The target was a DUF3077 domain-containing protein from Pseudomonas: MHPKNSNNQPTAQDSLTTEQGFCETPIDNKGEYMLQVVAGIGSRDAIQQARTLASGLGQICQHMHDSLNYGEMVYCDGMATLKFVADSVSALLWSVQRGLPSEIESSGGDQ

The starting design was a 68-residue minibinder: PREMMERMAEAAAELLKNEDNPEIKEILEEMSDIIDDADDDEDEFIAMKEFVEALEKLLDILLKERRQ

The two are predicted to dock like this:
Amino acid sequence: MHPKNSNNQPTAQDSLTTEQGFCETPIDNKGEYMLQVVAGIGSRDAIQQARTLASGLGQICQHMHDSLNYGEMVYCDGMATLKFVADSVSALLWSVQRGLPSEIESSGGDQ
Amino acid sequence: PREMMERMAEAAAELLKNEDNPEIKEILEEMSDIIDDADDDEDEFIAMKEFVEALEKLLDILLKERRQ
């Protein structure tokens, strides 16, 4: 028995990541990134990681909402952490998007 | 938080702009609506939570689309 269920649908999960920076330097303000999504990783892993971080981000937001209603927590560092997680999600998704065949073709100045 | 949602929404929309799945389009619209409603309330953290829950559904579709 040799069922064939492979679909050749060129979607986001069929590509590789591209270099995508995030986490800007906080003191020098030079617009440089301290972290990056490295190129050449399977896009499915990047999408899975983005999904995991989004789940964690939602839990953090719930806790921050609750904390504001009942008193003060260390809000500034919590907001910075929340931003870091959100930027990581964005960078993972952009890293995959920019590696899609249609995006590479557009960047290359194809006819 | 609103800026965070907008950046994630832009990335997701561009990643999926060529998808023909109507469920994906509905979720992208839901995400945009949550951002718009966030300006009406001070519950930006709850709006962010709802936003990322919609994003999770979207990414689950991508991860599972190849199954039967």

The site was mostly helical. Binder helix 1 lay along the target stretch from Leu82 to Leu100, while helix 3 mainly followed the stretch from Arg44 to Leu68. All structures and binding outcomes described here were computed, not measured.

The first mutant combined A11Q and E19K. Binder Ala11, in helix 1, rested against target Leu93 and Trp94, while Glu19, in a binder loop, had no lasting target contact. I read the pair as a loss for predicted binding. Gln11 kept the same neighbors, but binder Pro1, Met4 and Met8 lost touch with target Met79, Leu82 and Leu57, respectively. The larger side chain may have shifted helix 1, though E19K could also have contributed.

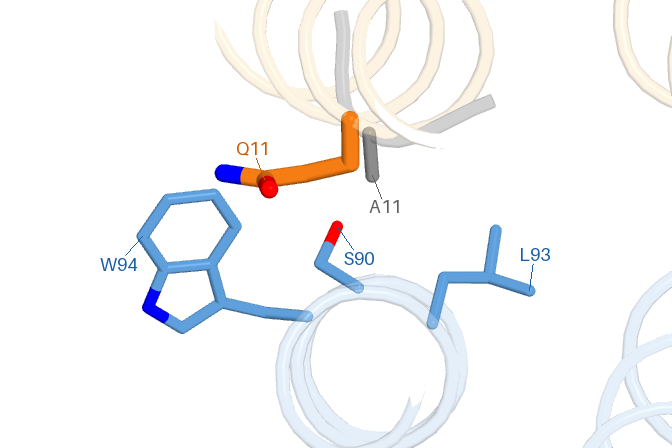
A11Q beside target Ser90, Leu93 and Trp94, with the old side chain gray, the new one orange and target residues blue. Throughout, dashed lines are the polar contacts of just the one model drawn; a bond that most other predictions lack is treated as absent in the text.

Next came R66Q, near the end of helix 3, where binder Arg66 formed a salt bridge with target Asp14. Compared with the running best, still the starting design, this mutant showed essentially no change in predicted affinity. Gln66 leaned on target Arg44, and binder Leu59 reached target Leu93. Apparently the salt bridge was dispensable, or the new packing made up for it.

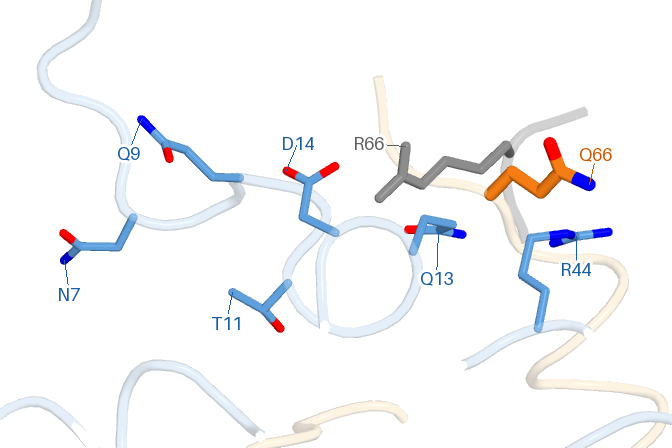
R66Q with target Gln13, Asp14 and Arg44 among the surrounding residues.

R66M replaced the same arginine, the partner of target Asp14, with a flexible hydrophobic side chain. Here is what it did to the binder: it raised predicted affinity. Met66 settled against target Gln13, Ser43, Arg44 and Ile47 and made a backbone hydrogen bond to Gln13. Among other shifts, binder Lys49 gained a hydrogen bond to target Gln62, and binder Leu63 lost its backbone bond to target Arg44. Methionine probably covered the nonpolar parts of this patch better than arginine or glutamine. R66M was carried forward in the new running best.

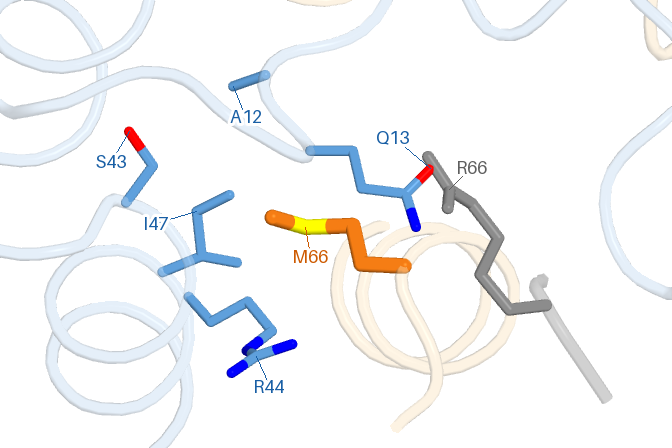
R66M near target Gln13, Ser43, Arg44 and Ile47, with the old binder laid onto the new pose.

A11M returned to the binder alanine that sat against target Leu93 and Trp94. As I saw it, this was a large loss for predicted binding. Met11 touched both residues, but binder Glu10 and Glu14 came away from target Trp94, and binder Met8 lost a backbone hydrogen bond to target Ser90. Together with the glutamine mutant, this suggested that the position had little room for a long side chain, polar or not.

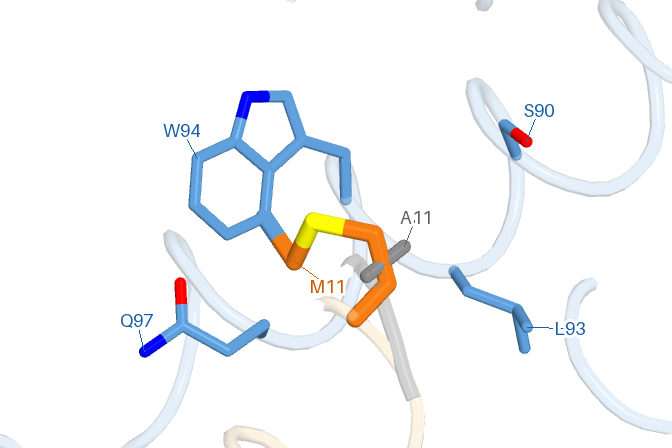
A11M with target Ser90, Leu93, Trp94 and Gln97.

R7L and L63M came together. Binder Arg7 formed a salt bridge with target Asp87 while lying near the target's like-charged Lys83, and binder Leu63 touched target Ile47 and Gln48. Relative to the running best, the mutant showed a loss of predicted affinity. Leu7 made a backbone hydrogen bond to target Ser90, and Met63 extended to target Arg51, but the salt bridge went, as did the hydrogen bonds from binder Met8 and Lys49. Those polar losses may have outweighed the gains, although neither substitution was tested alone.

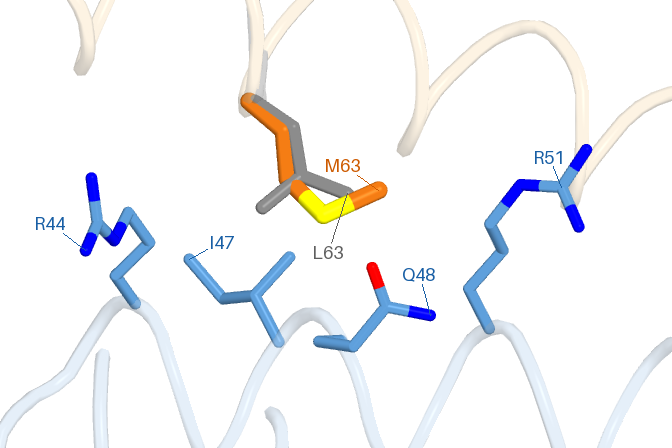
L63M with target Arg44, Ile47, Gln48 and Arg51.

L15Y put an aromatic ring in helix 1, where binder Leu15 met target Val96 and Gln97. Its effect was to lower modelled affinity. Tyr15 additionally reached target Ile47 and Leu100, yet binder Leu59, Leu62 and Met66 lost their respective contacts with target Leu93, Ile47 and Gln13. The ring seemed to find room at the expense of helix 3, so a local gain in contact need not improve the whole interface.

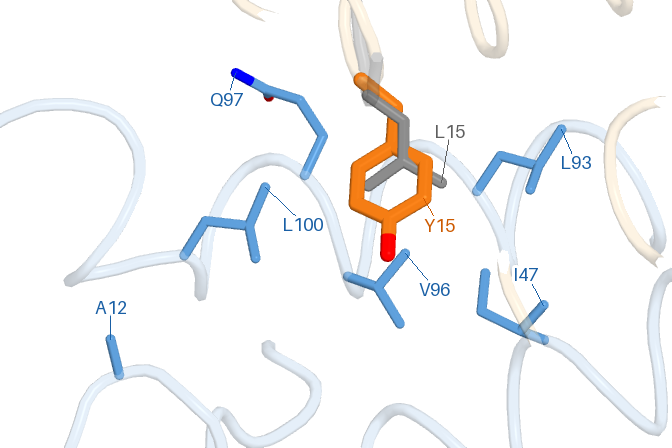
L15Y with target Ile47, Leu93, Val96, Gln97 and Leu100.

F45V and I46Y changed neighbors in helix 3. Binder Phe45 nestled among target Cys61, Met64, His65, Leu68, Val74, Met79 and Leu82, while binder Ile46 touched only His65. To my eye, the pair was a non-event for predicted binding. Val45 retained just target Cys61, Met64 and His65, and Tyr46 stayed on His65. The contacts did not explain why so much packing could go at no evident cost; compensation by the tyrosine remained possible.

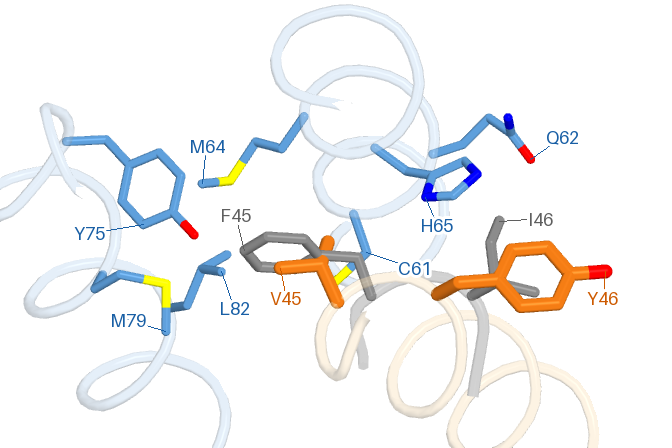
F45V and I46Y with target Cys61, Met64, His65, Met79 and Leu82.

A12F enlarged a helix 1 alanine that only grazed target Leu93. Against the running best, the binder carrying it showed a loss of computed affinity. Phe12 still only grazed that leucine, while binder Glu10 left target Trp94 and binder Leu59 left target Leu93. The added bulk probably disturbed nearby packing without offering useful contact of its own.

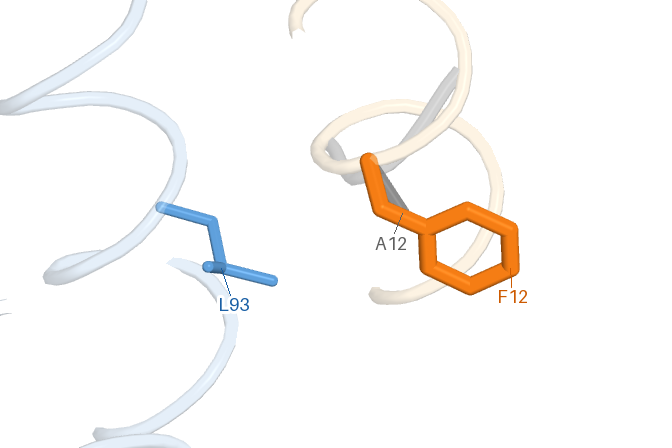
A12F beside target Leu93.

L15E placed a negative charge where binder Leu15 lay against target Val96 and Gln97. Here is what that did: it sharply lowered predicted affinity. Glu15 still touched Val96 and formed a hydrogen bond to the backbone of Gln97, while binder Met4 lost target Leu82. Taking a carboxylate out of water is costly, and the hydrogen bond likely failed to repay that cost in such nonpolar surroundings.

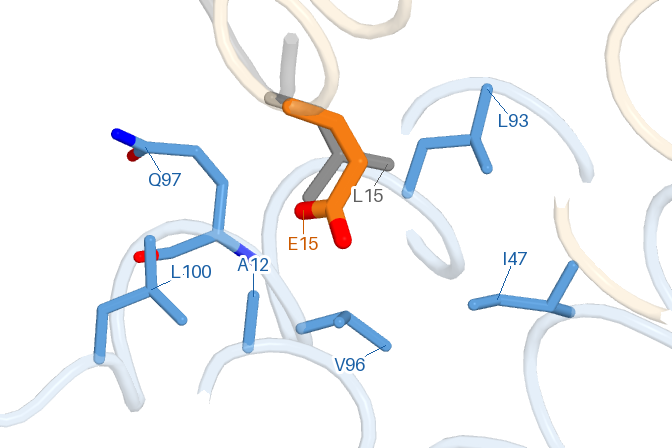
L15E with target Ile47, Leu93, Val96, Gln97 and Leu100.

L15M and L16F changed that same leucine on target Val96 and Gln97, plus binder Leu16, which had no persistent target contact. I took the pair as a loss for predicted binding. Met15 added target Leu93 and Phe16 found no partner, while binder Lys49 lost its hydrogen bond to target Gln62 and binder Glu56 left target Ala54. Leucine's compact, branched shape may have suited position 15 best, though Phe16 could have caused this loss.

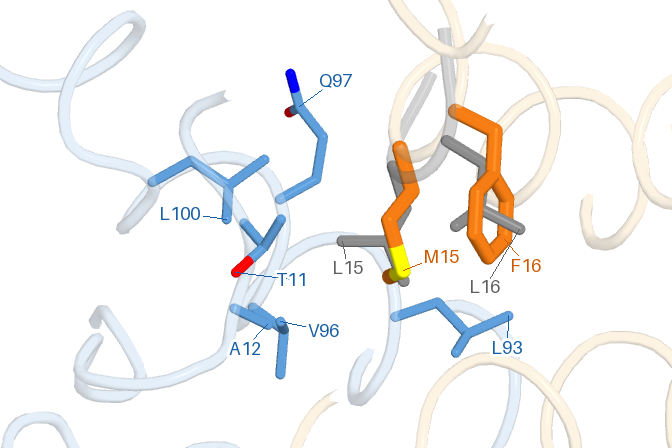
L15M and L16F with target Leu93, Val96, Gln97 and Leu100.

E29Q and E56I removed two negative charges. Binder Glu29, in helix 2, had no regular target partner, whereas binder Glu56 touched target Arg51, Ala54 and Ser55 and formed a salt bridge with that arginine. Compared with the running best, predicted affinity was about the same. Gln29 stayed out of contact, and Ile56 kept the packing without the bridge, suggesting that this charge pair added little.

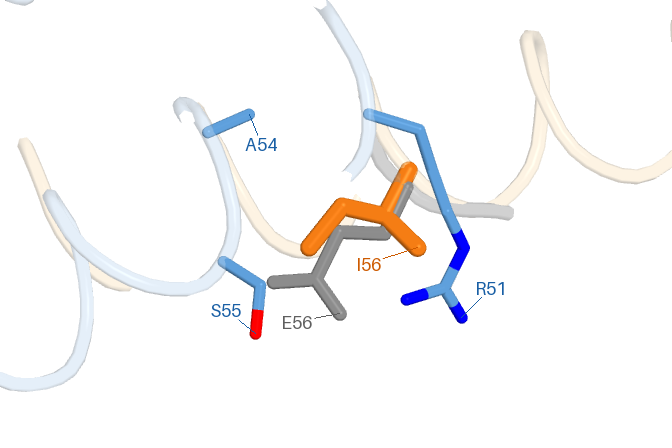
E56I with target Arg51, Ala54 and Ser55.

P1M and I46L altered the binder's first residue, which brushed target Met79, and the helix 3 isoleucine resting on target His65. Together they raised predicted affinity. Met1 only skimmed target Met79 and Leu82, and Leu46 made only faint contact with His65, so the contacts offered no clear explanation and neither substitution could claim the credit. Both joined R66M in the running best.

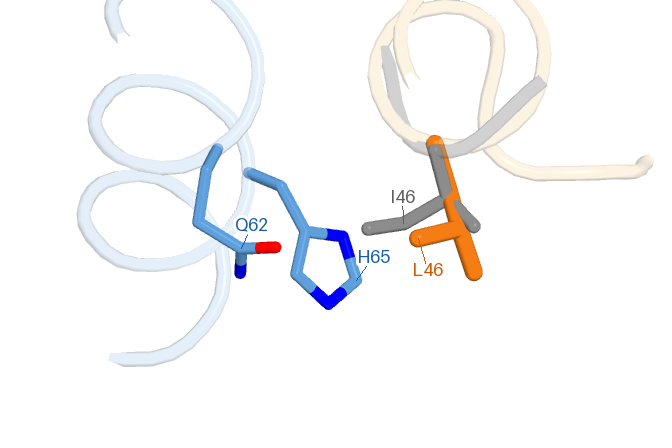
I46L with target Gln62 and His65.

D36E lengthened an acidic side chain in helix 2 that made no sustained contact with the target. In my reading, it was a non-event for modelled binding. Glu36 found no partner either, and although binder Lys49 slipped off target Gly58, the result fitted a conservative change away from the interface.

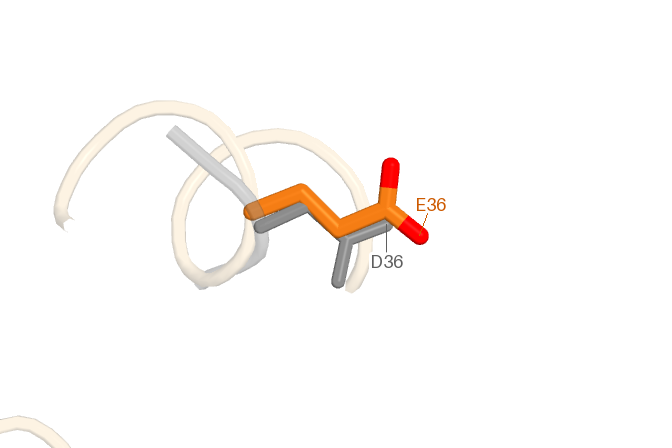
D36E, with no target residue close enough to be drawn.

E30I replaced a helix 2 glutamate, likewise without a target partner, with a hydrophobic residue. Set beside the running best, the mutant showed no appreciable change in predicted affinity. Ile30 also stayed clear of the target, so its nonpolar surface presumably had nothing there to cover.

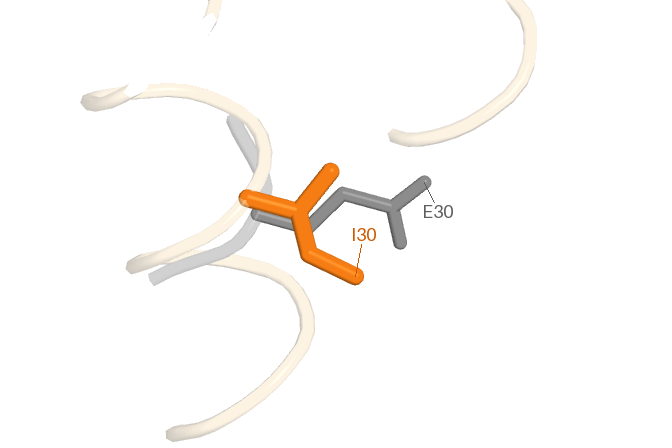
E30I, with no target residue near enough to show.

M4L and E14I both fell in helix 1. Binder Met4 lay against target Lys83 and Ala86, and binder Glu14 against target Trp94 and Gln97. What the pair did was lower predicted affinity. Leu4 and Ile14 kept the same partners, leaving the loss unexplained by contacts. Branched side chains may have fitted less well than the flexible originals, but the two effects could not be separated.

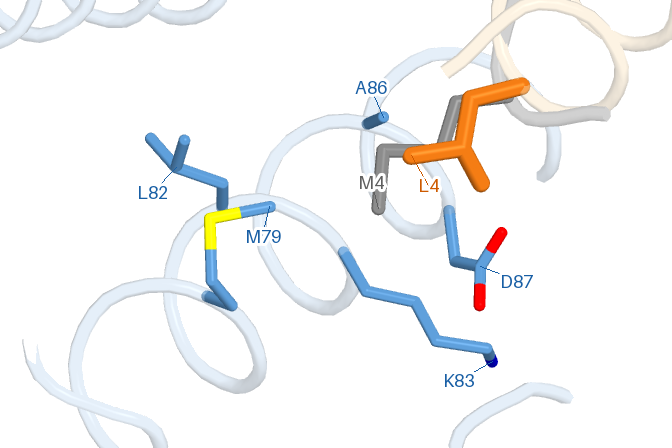
M4L with target Met79, Leu82, Lys83, Ala86 and Asp87.

E56Q neutralized the binder glutamate that touched target Ser55 and formed a salt bridge with target Arg51. I saw it as a non-event for predicted binding. Gln56 left the arginine and rested on target Ala54 and Ser55. As with isoleucine, the charge appeared unnecessary, perhaps because binder Asp60 could also pair with target Arg51.

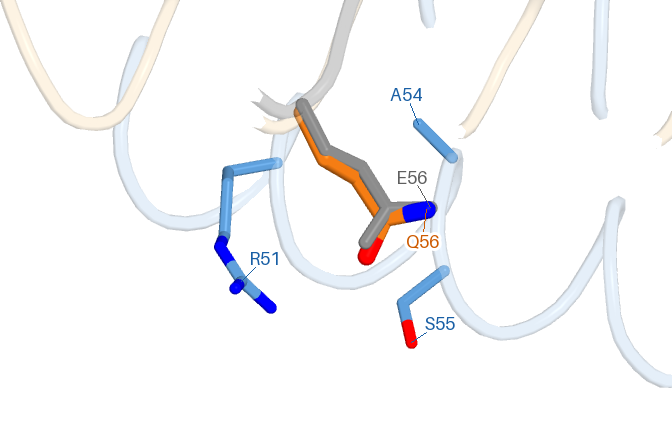
E56Q with target Arg51, Ala54 and Ser55.

The overall best design carried P1M, I46L and R66M, had a confidently modelled interface, and was predicted to bind better than the start: MREMMERMAEAAAELLKNEDNPEIKEILEEMSDIIDDADDDEDEFLAMKEFVEALEKLLDILLKEMRQ

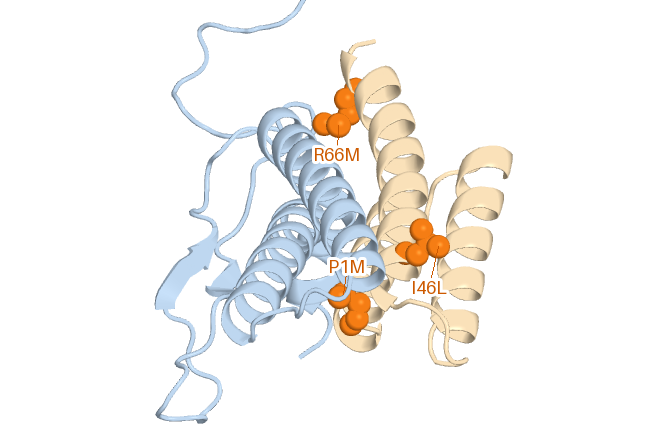
The whole final complex, with the target pale blue, the binder pale orange and the side chains changed by P1M, I46L and R66M as orange spheres.

The predictions favored a binder that met this target through closely fitted, largely nonpolar faces of helices 1 and 3. On helix 1, that meant a small alanine at position 11 against target Leu93 and Trp94, another at 12, and leucine at 15 against target Val96 and Gln97. Paired substitutions gave weaker grounds for keeping binder Met4, Arg7, Glu14 and Leu63, and Met1 and Leu46 were supported only as a pair. On helix 3, the clearest preference was for methionine at 66, against target Ser43, Arg44 and Ile47. Binder Phe45, Met48, Val52 and Leu59 supplied further packing, although valine at 45 was tolerated alongside Tyr46. Position 56 did not need its charge, and the helix 2 positions tried mattered little. Above all, the predictions argued against bulk at positions 11 and 12, and against a negative charge or a large ring at 15.